The starting design was a 68-residue minibinder that laid its β-strands against a GNAT-family acetyltransferase from Brevibacterium.

Target sequence: MAQSHFIVRMTQNDWSRVRAIRLASLKDAPAAFGGSYERESQVDEAKWRERVETATTFMCVKQGHDIGFATFAVRDGCADLGGTWVHPAHRGHGAVDALINAVFTEAQRAGYAEIRLRVFEENQRAIGAYLRLGFRMTGEIDRLPDGREALYMVHTFG

Starting binder: KYRIKAEKDDYGYYVIFIYDENVKKKVLYILVAWKENGEWKFRAYRRRNRRFEEVEVEGFKFALELIR

Computed backbone of the complex, before any changes:
């Protein structure tokens, strides 16, 4: 019996699961993401289906439960690791690594030599995980209108 | 005056964040250390103005001596 997690690529028909895990991430770590639970909870099905179609979401499933997700997108011509989150109760058991490796595989299959991400400076746990998984700081910092700073990191395949 | 937050993750990586106490939550250095085939490996970054630059581990040791 697999007591471990497995990774599933979401389709448009999985929009409700994607919505649910995204909202859970915003409730758990509102400071780590650019959206808000209140605002995103009001987004309708059609918009969620569009989001799932335009960016690839990977779901981590353990014992029938969705426990985390990661998103692959293309932004400004570059492969981008988007929203990444694992439920606190399931951290430290390889789920984030499996999710990010699924994104790496997707980016490589799409022909990208590297993948980028943006992470808020205060999200130290995430920065630490990205450094472990082979990301490096590009040095670039993005300052948001609210004064928060996001750090750019990159991982080169190969 | 600096503060240090250091953690060992579940994968054996040590991640060290060094802060300027005069500017709360603003990270000056980010360091990661891990063992590979019995040998310690390091990667370190220093904030310089509005950028992070990768630095040699030797330069990082100097910064650590400033904050104890």
């Amino acid at each position: 019996m697999a007591q471990s997690h497995f990774i599933v690529r979401m389709t448009q028909n999985d929009w409700s699961r994607v919505r649910a895990i995204r909202l859970a991430s915003l409730k758990d770590a509102p400071a780590a993401f650019g959206g808000s639970y209140e605002r995103e909870s009001q987004v309708d099905e059609a918009k969620w289906r569009e989001r799932v179609e335009t960016a690839t979401t990977f779901m981590c499933v353990k014992q029938g439960h969705d426990i985390g997700f990661a998103t692959f997108a293309v932004r400004d011509g570059c492969a981008d690791l988007g929203g990444t989150w694992v439920h606190p109760a399931h951290r430290g058991h390889g789920a984030v690594d499996a999710l990010i490796n699924a994104v790496f595989t997707e980016a490589q299959r799409a022909g990208y030599a590297e993948i980028r991400l943006r992470v808020f400076e205060e999200n130290q746990r995430a920065i630490g995980a990205y450094l472990r998984l082979g990301f490096r700081m590009t040095g670039e910092i993005d300052r948001l209108p609210d004064g928060r700073e996001a750090l750019y990191m990159v991982h080169t395949f190969g | 005056k600096y503060r240090i937050k250091a953690e060992k993750d579940d994968y054996g990586y040590y991640v060290i964040f060094i802060y300027d106490e005069n500017v709360k939550k603003k990270v000056l250095y980010i360091l990661v250390a891990w063992k590979e085939n019995g040998e310690w490996k390091f990667r370190a970054y220093r904030r310089r103005n509005r950028r992070f630059e990768e630095v040699e581990v030797e330069g990082f040791k100097f910064a650590l001596e400033l904050i104890r």

All structures and outcomes here were computed, so experiments might show something different. Residues numbered up to 68 below are the binder's, and all higher numbers are the target's.

At one end of the interface, binder Asp9, Tyr11 and Tyr13 gathered around target Arg132. In the middle, Val15 and Phe17 lay against the target helix carrying Gln124, Ile127 and Gly128. At the other end, Arg47 formed salt bridges with Glu121 and Glu149, Tyr45 rested on Met137, and Phe52 sat among Met137, Ile141 and Leu151. Each design was compared with the baseline, meaning the best design so far.

## Design 1

When Tyr13→Val + Arg47→Lys was applied, predicted binding went up. Val13 still touched Arg132 and also reached Gly128, while Lys47 kept both salt bridges and added packing against Ile141. Nearby, Tyr11 moved its hydrogen bond from the backbone of Gly94 to that of Gly92, and Asp9 lost its salt bridge. Either change could have supplied the gain, and the pair became the baseline.

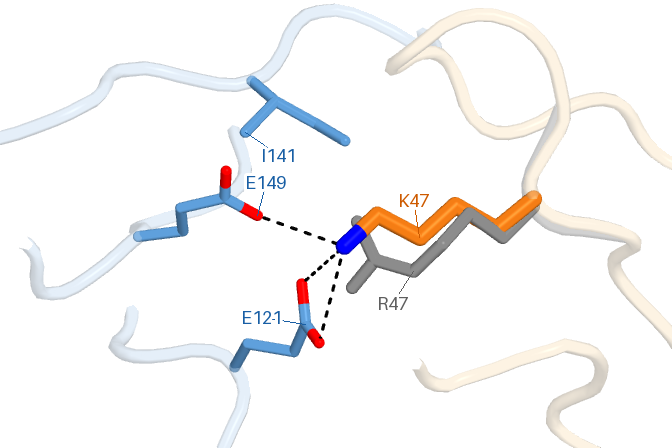
Arg47→Lys, with the old side chain in gray, the new one in orange, and target Glu121, Ile141 and Glu149 in blue. Only one of the repeated predictions is pictured each time, with dashes for its possible hydrogen bonds; the text goes by what most predictions agree on, which may be fewer bonds.

## Design 2

Modelling Tyr11→Phe suggested far poorer binding. Tyr11 had touched Gly92, Val96 and Arg132 and hydrogen-bonded to the Gly92 backbone. Phenylalanine lacks the hydroxyl, so losing a polar group may have mattered, but this binder could not be placed reliably enough to check.

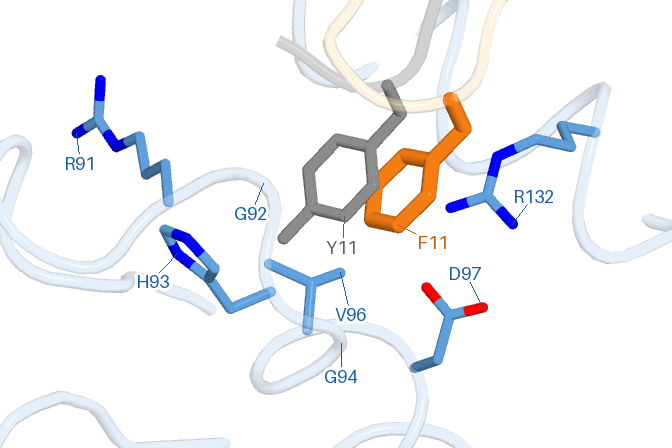
Tyr11→Phe beside target Gly92, Val96 and Arg132.

## Design 3

With Val32→Ala, the binder was predicted to bind more strongly than the baseline. Valine had touched Gly128 and Leu131, whereas alanine touched only Leu131. Elsewhere, Arg43 gained contact with Leu131 and Tyr11 with Arg91. A smaller side chain may have let the sheet settle more comfortably against the helix. The change was carried forward.

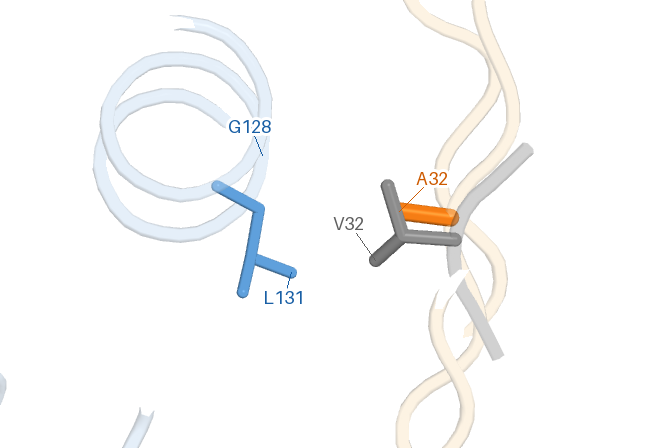
Val32→Ala beside target Gly128 and Leu131.

## Design 4

Engineered into the baseline, Ile16→Asn roughly preserved predicted binding. Isoleucine had only grazed Gln124, while asparagine hydrogen-bonded to it and to the Glu121 backbone. However, Asp10 and Tyr11 lost contact with Arg91, and Tyr11 with Val96. These losses, or the cost of taking an amide out of water, may have offset the new bonds. Ile16 stayed.

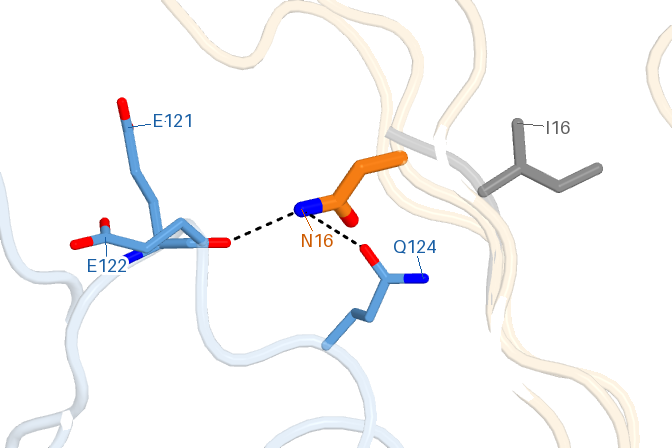
Ile16→Asn near target Glu121, Glu122 and Gln124, with the old binder laid onto the new pose.

## Design 5

The variant Glu7→Gln + Phe17→Lys + Arg50→Val was predicted to bind far more loosely. Lys17 formed a salt bridge with Glu121, but Lys47 lost its own bridge to that residue, and Phe52 lost contact with it too. Gln7 drew back from Gln124, and Val50 removed a positive charge near Arg143 while making little contact. The lysines may have competed for one carboxylate, though no single change could be blamed.

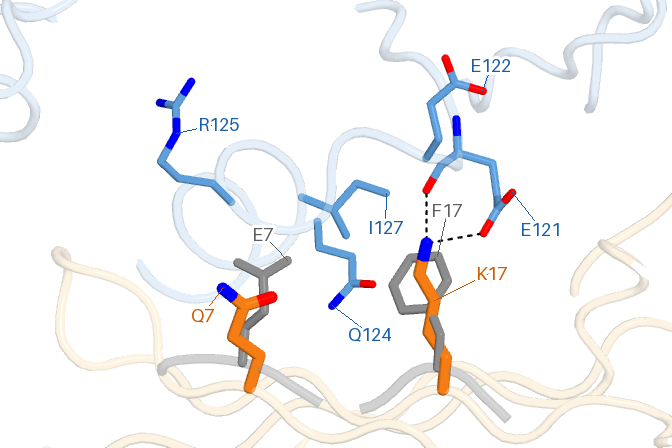
Phe17→Lys + Glu7→Gln near target Glu121, Gln124 and Ile127.

## Design 6

When Tyr45→Arg was applied, predicted binding fell sharply, and no dependable pose emerged. Tyrosine had covered Leu131 and Met137 and hydrogen-bonded to the Met137 backbone. A flexible, positive side chain probably suited this hydrophobic patch poorly, especially with Arg136 next door.

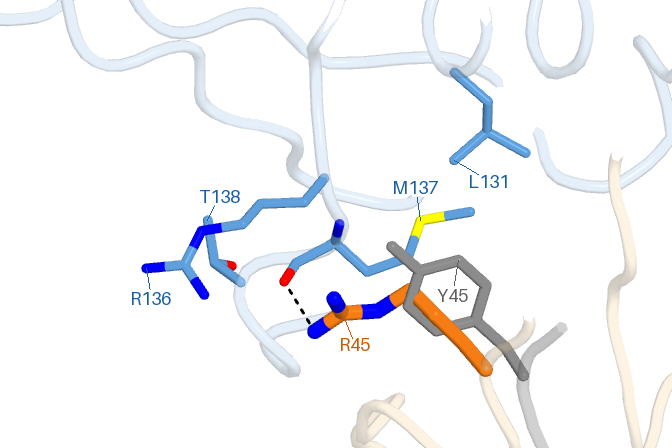
Tyr45→Arg beside target Leu131, Arg136 and Met137.

## Design 7

Modelling Asp10→Ser + Lys25→Asn + Val27→Tyr suggested much poorer binding. Ser10 still touched Arg91 and Tyr27 still touched Glu121, while Asn25 gave up only a marginal contact with Glu121. Two charges near oppositely charged target residues were removed, but the contacts did not explain so large a drop.

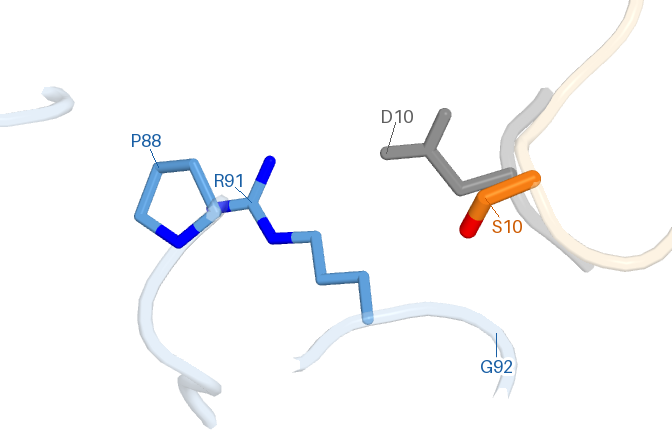
Asp10→Ser beside target Pro88, Arg91 and Gly92.

## Design 8

With Lys47→Gln + Phe52→Asn, the binder was predicted to bind far more weakly, and its position became uncertain. Glutamine lacked the charge that had paired with Glu121 and Glu149. Small, polar asparagine was unlikely to replace a ring nestled against Met137, Ile141 and Leu151. Either loss, or both, could have undone this end of the interface.

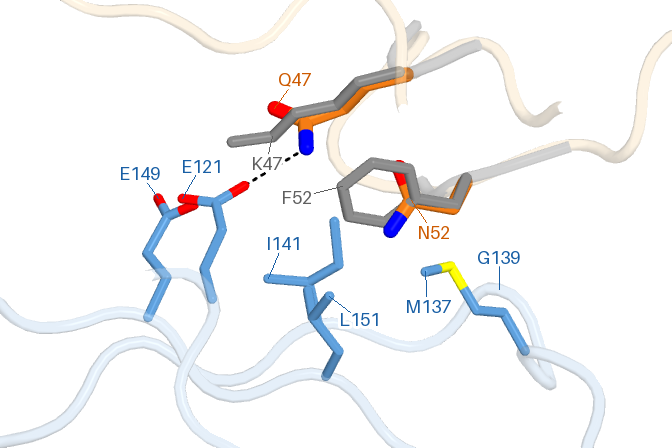
Phe52→Asn + Lys47→Gln among target Glu121, Met137, Ile141, Glu149 and Leu151.

## Design 9

Built into the baseline, Lys5→Arg + Tyr11→Phe loosened predicted binding. Arg5 kept the same packing and backbone hydrogen bond with Gln124. Phe11 held on to Val96 and Arg132 but lost Arg91 and Gly92. Together with Design 2, this pointed to position 11 as the likelier cause.

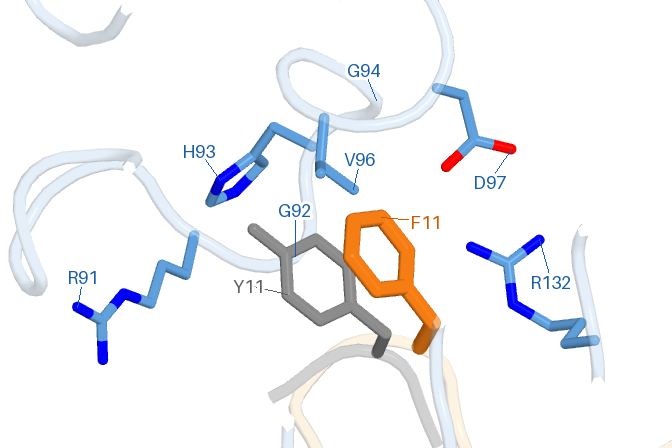
Tyr11→Phe near target Arg91, Gly92, Val96 and Arg132.

## Design 10

The Val15→Thr variant was predicted to bind more tightly. Threonine resembles valine in shape but carries a hydroxyl in place of one methyl group. It kept the packing and backbone hydrogen bond with Gln124 and added a side-chain bond to it, which plausibly explained the gain. Lys26 also picked up a salt bridge with Glu149. This became the baseline.

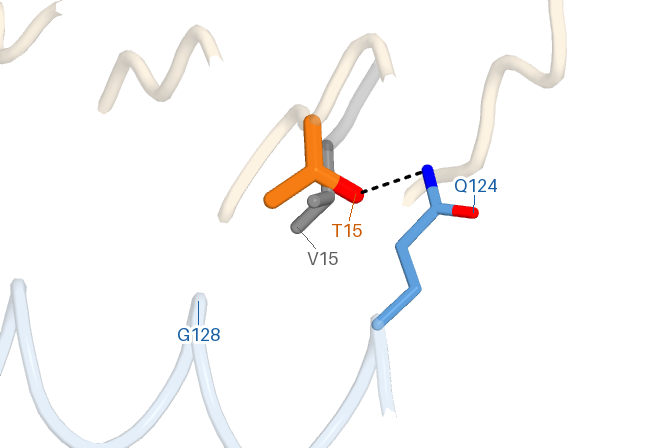
Val15→Thr beside target Gln124 and Gly128.

## Design 11

When Lys5→Asn + Tyr11→Phe + Lys47→Glu was applied, predicted binding went down. Asn5 added a hydrogen bond to Gln124, but Phe11 lost the bond to Gly92 and the contact with Arg132. Glu47 made no lasting contact, probably repelled by the two glutamates that lysine had bridged. Lys26 also let go of Glu149.

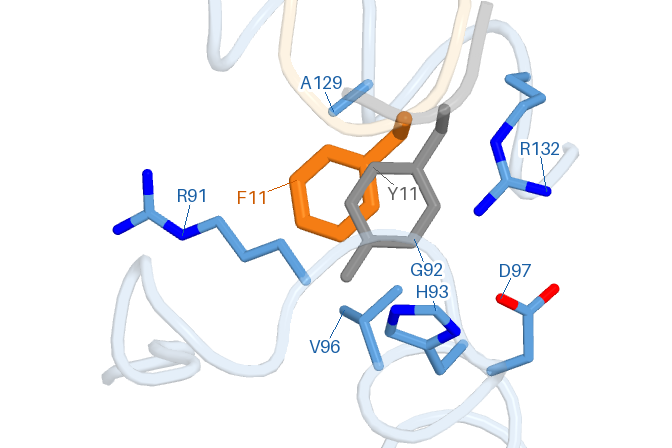
Tyr11→Phe among target Arg91, Gly92, Val96 and Arg132.

## Design 12

Modelling Ile16→Leu + Lys26→Ser + Lys47→Arg suggested essentially unchanged binding, and the baseline stood. Leu16 remained at the fringe of Gln124, and Arg47 kept both salt bridges without the Ile141 contact. Ser26 gave up an attraction to Glu149 but also removed a positive charge near Arg143, effects that may have cancelled.

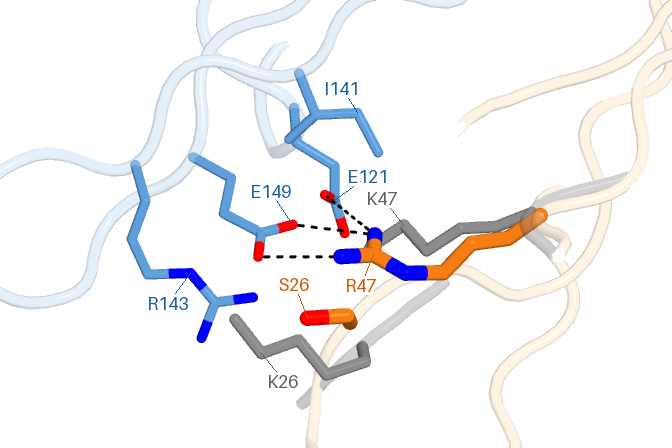
Lys47→Arg + Lys26→Ser near target Glu121, Ile141, Arg143 and Glu149.

## Design 13

With Ala6→Tyr + Lys47→Arg, the binder was predicted to bind about as strongly as the baseline. Despite its size, Tyr6 only brushed Gln124, as alanine had. Arg47 again bridged both glutamates, suggesting that positive charge mattered more here than packing against Ile141. Neither change was kept.

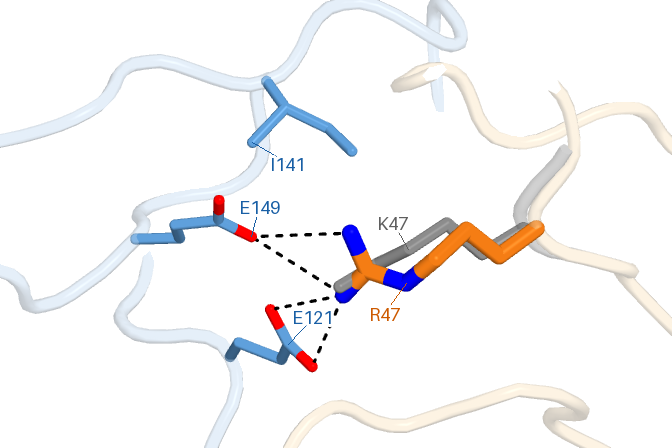
Lys47→Arg beside target Glu121, Ile141 and Glu149.

## Design 14

Engineered into the baseline, Glu7→Val + Lys47→Arg + Arg50→Lys left predicted binding about level. Val7 added contact with Arg125, Arg47 kept the salt bridges, and Lys50 no longer sat close to Arg143. Against this, Thr15 lost its side-chain bond to Gln124 and Phe17 left Ile127. The apparently even trade was not adopted.

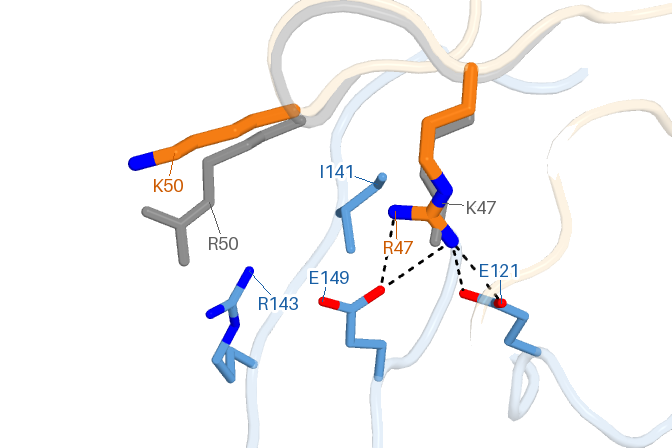
Lys47→Arg + Arg50→Lys near target Glu121, Ile141, Arg143 and Glu149.

## Design 15

The Glu7→Tyr variant was predicted to be on par with the baseline. The ring touched Arg125 as well as Gln124, while Lys5 lost its packing against Gln124. Extra bulk here seemed to redistribute contact without improving it, and Glu7 stayed.

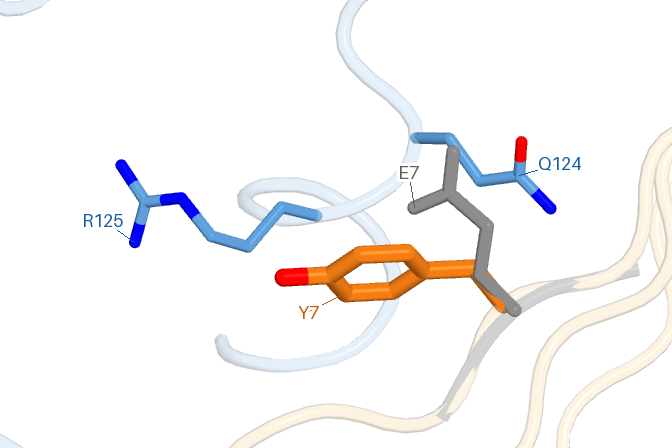
Glu7→Tyr beside target Gln124 and Arg125.

## Design 16

When Ala6→Ile + Ile16→Leu + Phe17→Arg was applied, predicted binding declined. Positions 6 and 16 still scarcely reached Gln124. Arg17 touched Gln124 but lost the ring's hydrophobic contact with Ile127, and Tyr11 slipped off Arg132. Position 17 was the likeliest cause, since changes at the other two had been tolerated in earlier designs.

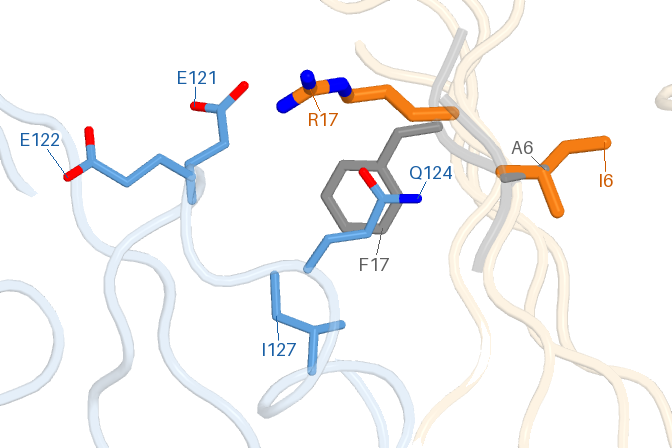
Phe17→Arg + Ala6→Ile near target Glu121, Gln124 and Ile127.

## Design 17

Modelling Val13→Gln + Tyr45→Met suggested far poorer binding. Gln13 gained a hydrogen bond to Arg132 but left Gly128. Met45 still covered Leu131 and Met137, yet had no hydroxyl to bond with the Met137 backbone. Thr15 also lost its backbone bond to Gln124. New bonds from Arg43 to the target backbone evidently did not compensate, and the effects of the two changes could not be separated.

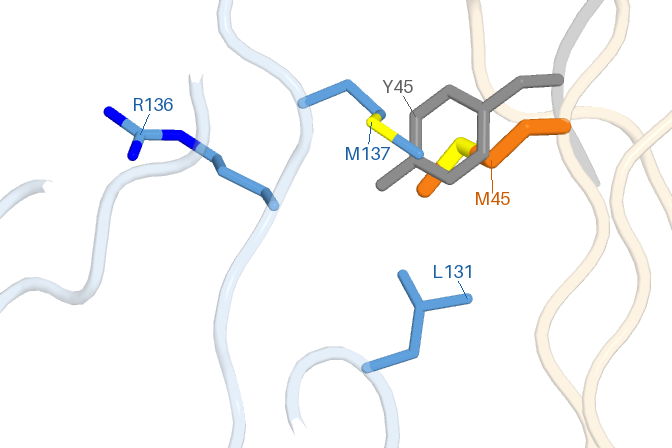
Tyr45→Met beside target Leu131, Arg136 and Met137.

## Design 18

With Tyr11→Asp + Val27→Pro + Arg68→Gln, the binder was predicted to bind more strongly. Asp11 retained a hydrogen bond to the Gly92 backbone and contact with Arg132, whose positive charge may have offset repulsion from nearby Asp97. Pro27 lost a backbone hydrogen bond to Glu121 but still rested against it, perhaps stiffening the loop, and Lys26 gained contact with that glutamate. Position 68 made no stable contact before or after. No change could be credited alone, and all three were carried forward.

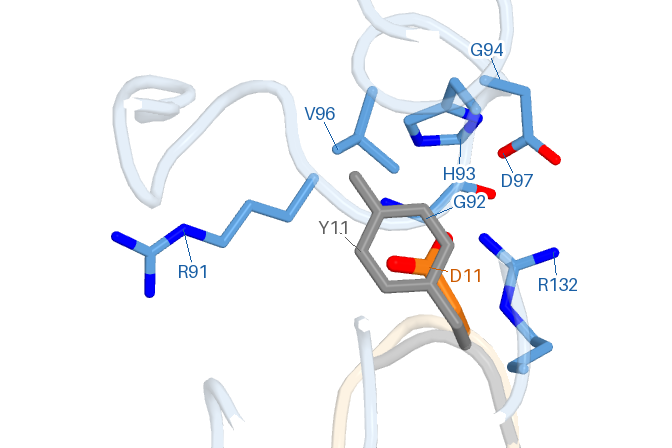
Tyr11→Asp near target Gly92, Asp97 and Arg132.

## Design 19

Built into this baseline, Ile16→Leu + Phe17→Arg + Lys26→Ser loosened predicted binding. Arg17 formed a salt bridge with Glu121 while Lys47 lost its own, echoing Design 5. Both position 17 and Ile30 lost contact with Ile127, Ser26 gave up the Glu149 bridge, and Leu16 remained peripheral. Since Leu16 and Ser26 had been tolerated in Design 12, replacing the ring was the probable cause.

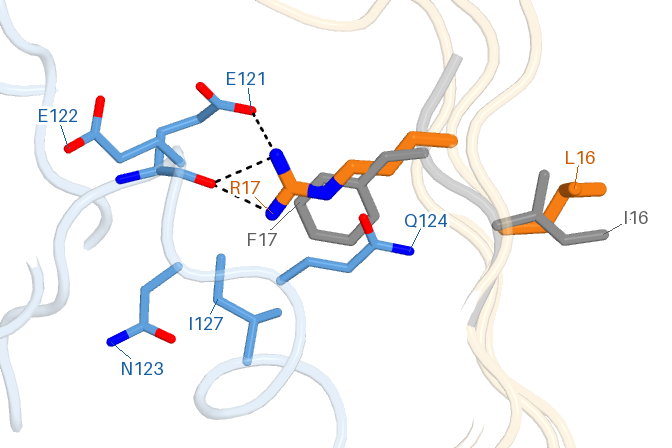
Phe17→Arg + Ile16→Leu near target Glu121, Gln124 and Ile127.

## What the predictions favored

Design 18 was the best overall and was predicted to bind far better than the start. It carried Tyr11→Asp + Tyr13→Val + Val15→Thr + Val27→Pro + Val32→Ala + Arg47→Lys + Arg68→Gln.

Final binder: KYRIKAEKDDDGVYTIFIYDENVKKKPLYILAAWKENGEWKFRAYRKRNRRFEEVEVEGFKFALELIQ

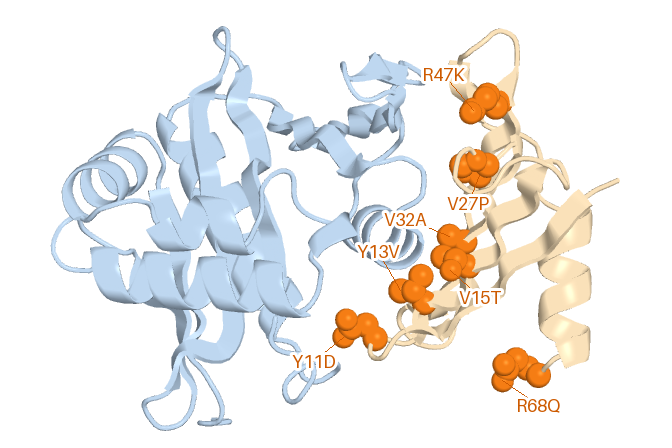
The final complex, with the target in pale blue, the binder in pale orange, and side chains that differ from the start as orange spheres.

The predictions favored aromatic binder residues on the target's hydrophobic patches: Phe17 at Ile127, Tyr45 at Leu131 and Met137 with its hydroxyl bonded to the backbone, and Phe52 among Met137, Ile141 and Leu151. Of these, only Tyr45 was changed on its own. Along the target helix, they favored compact side chains at binder positions 13 and 32, and threonine at 15 to hydrogen-bond with Gln124. Position 47 did best with lysine or arginine facing Glu121 and Glu149, and position 11 with a polar group near the Gly92 backbone. Positions 6, 7 and 16 tolerated several substitutions without evident benefit.

The predictions argued against phenylalanine at 11, a positive charge at 17 or 45, and combinations that removed the positive charge at 47. New hydrogen bonds and salt bridges were no guarantee of progress, particularly when they came at the expense of existing packing or of a charge pair already in place.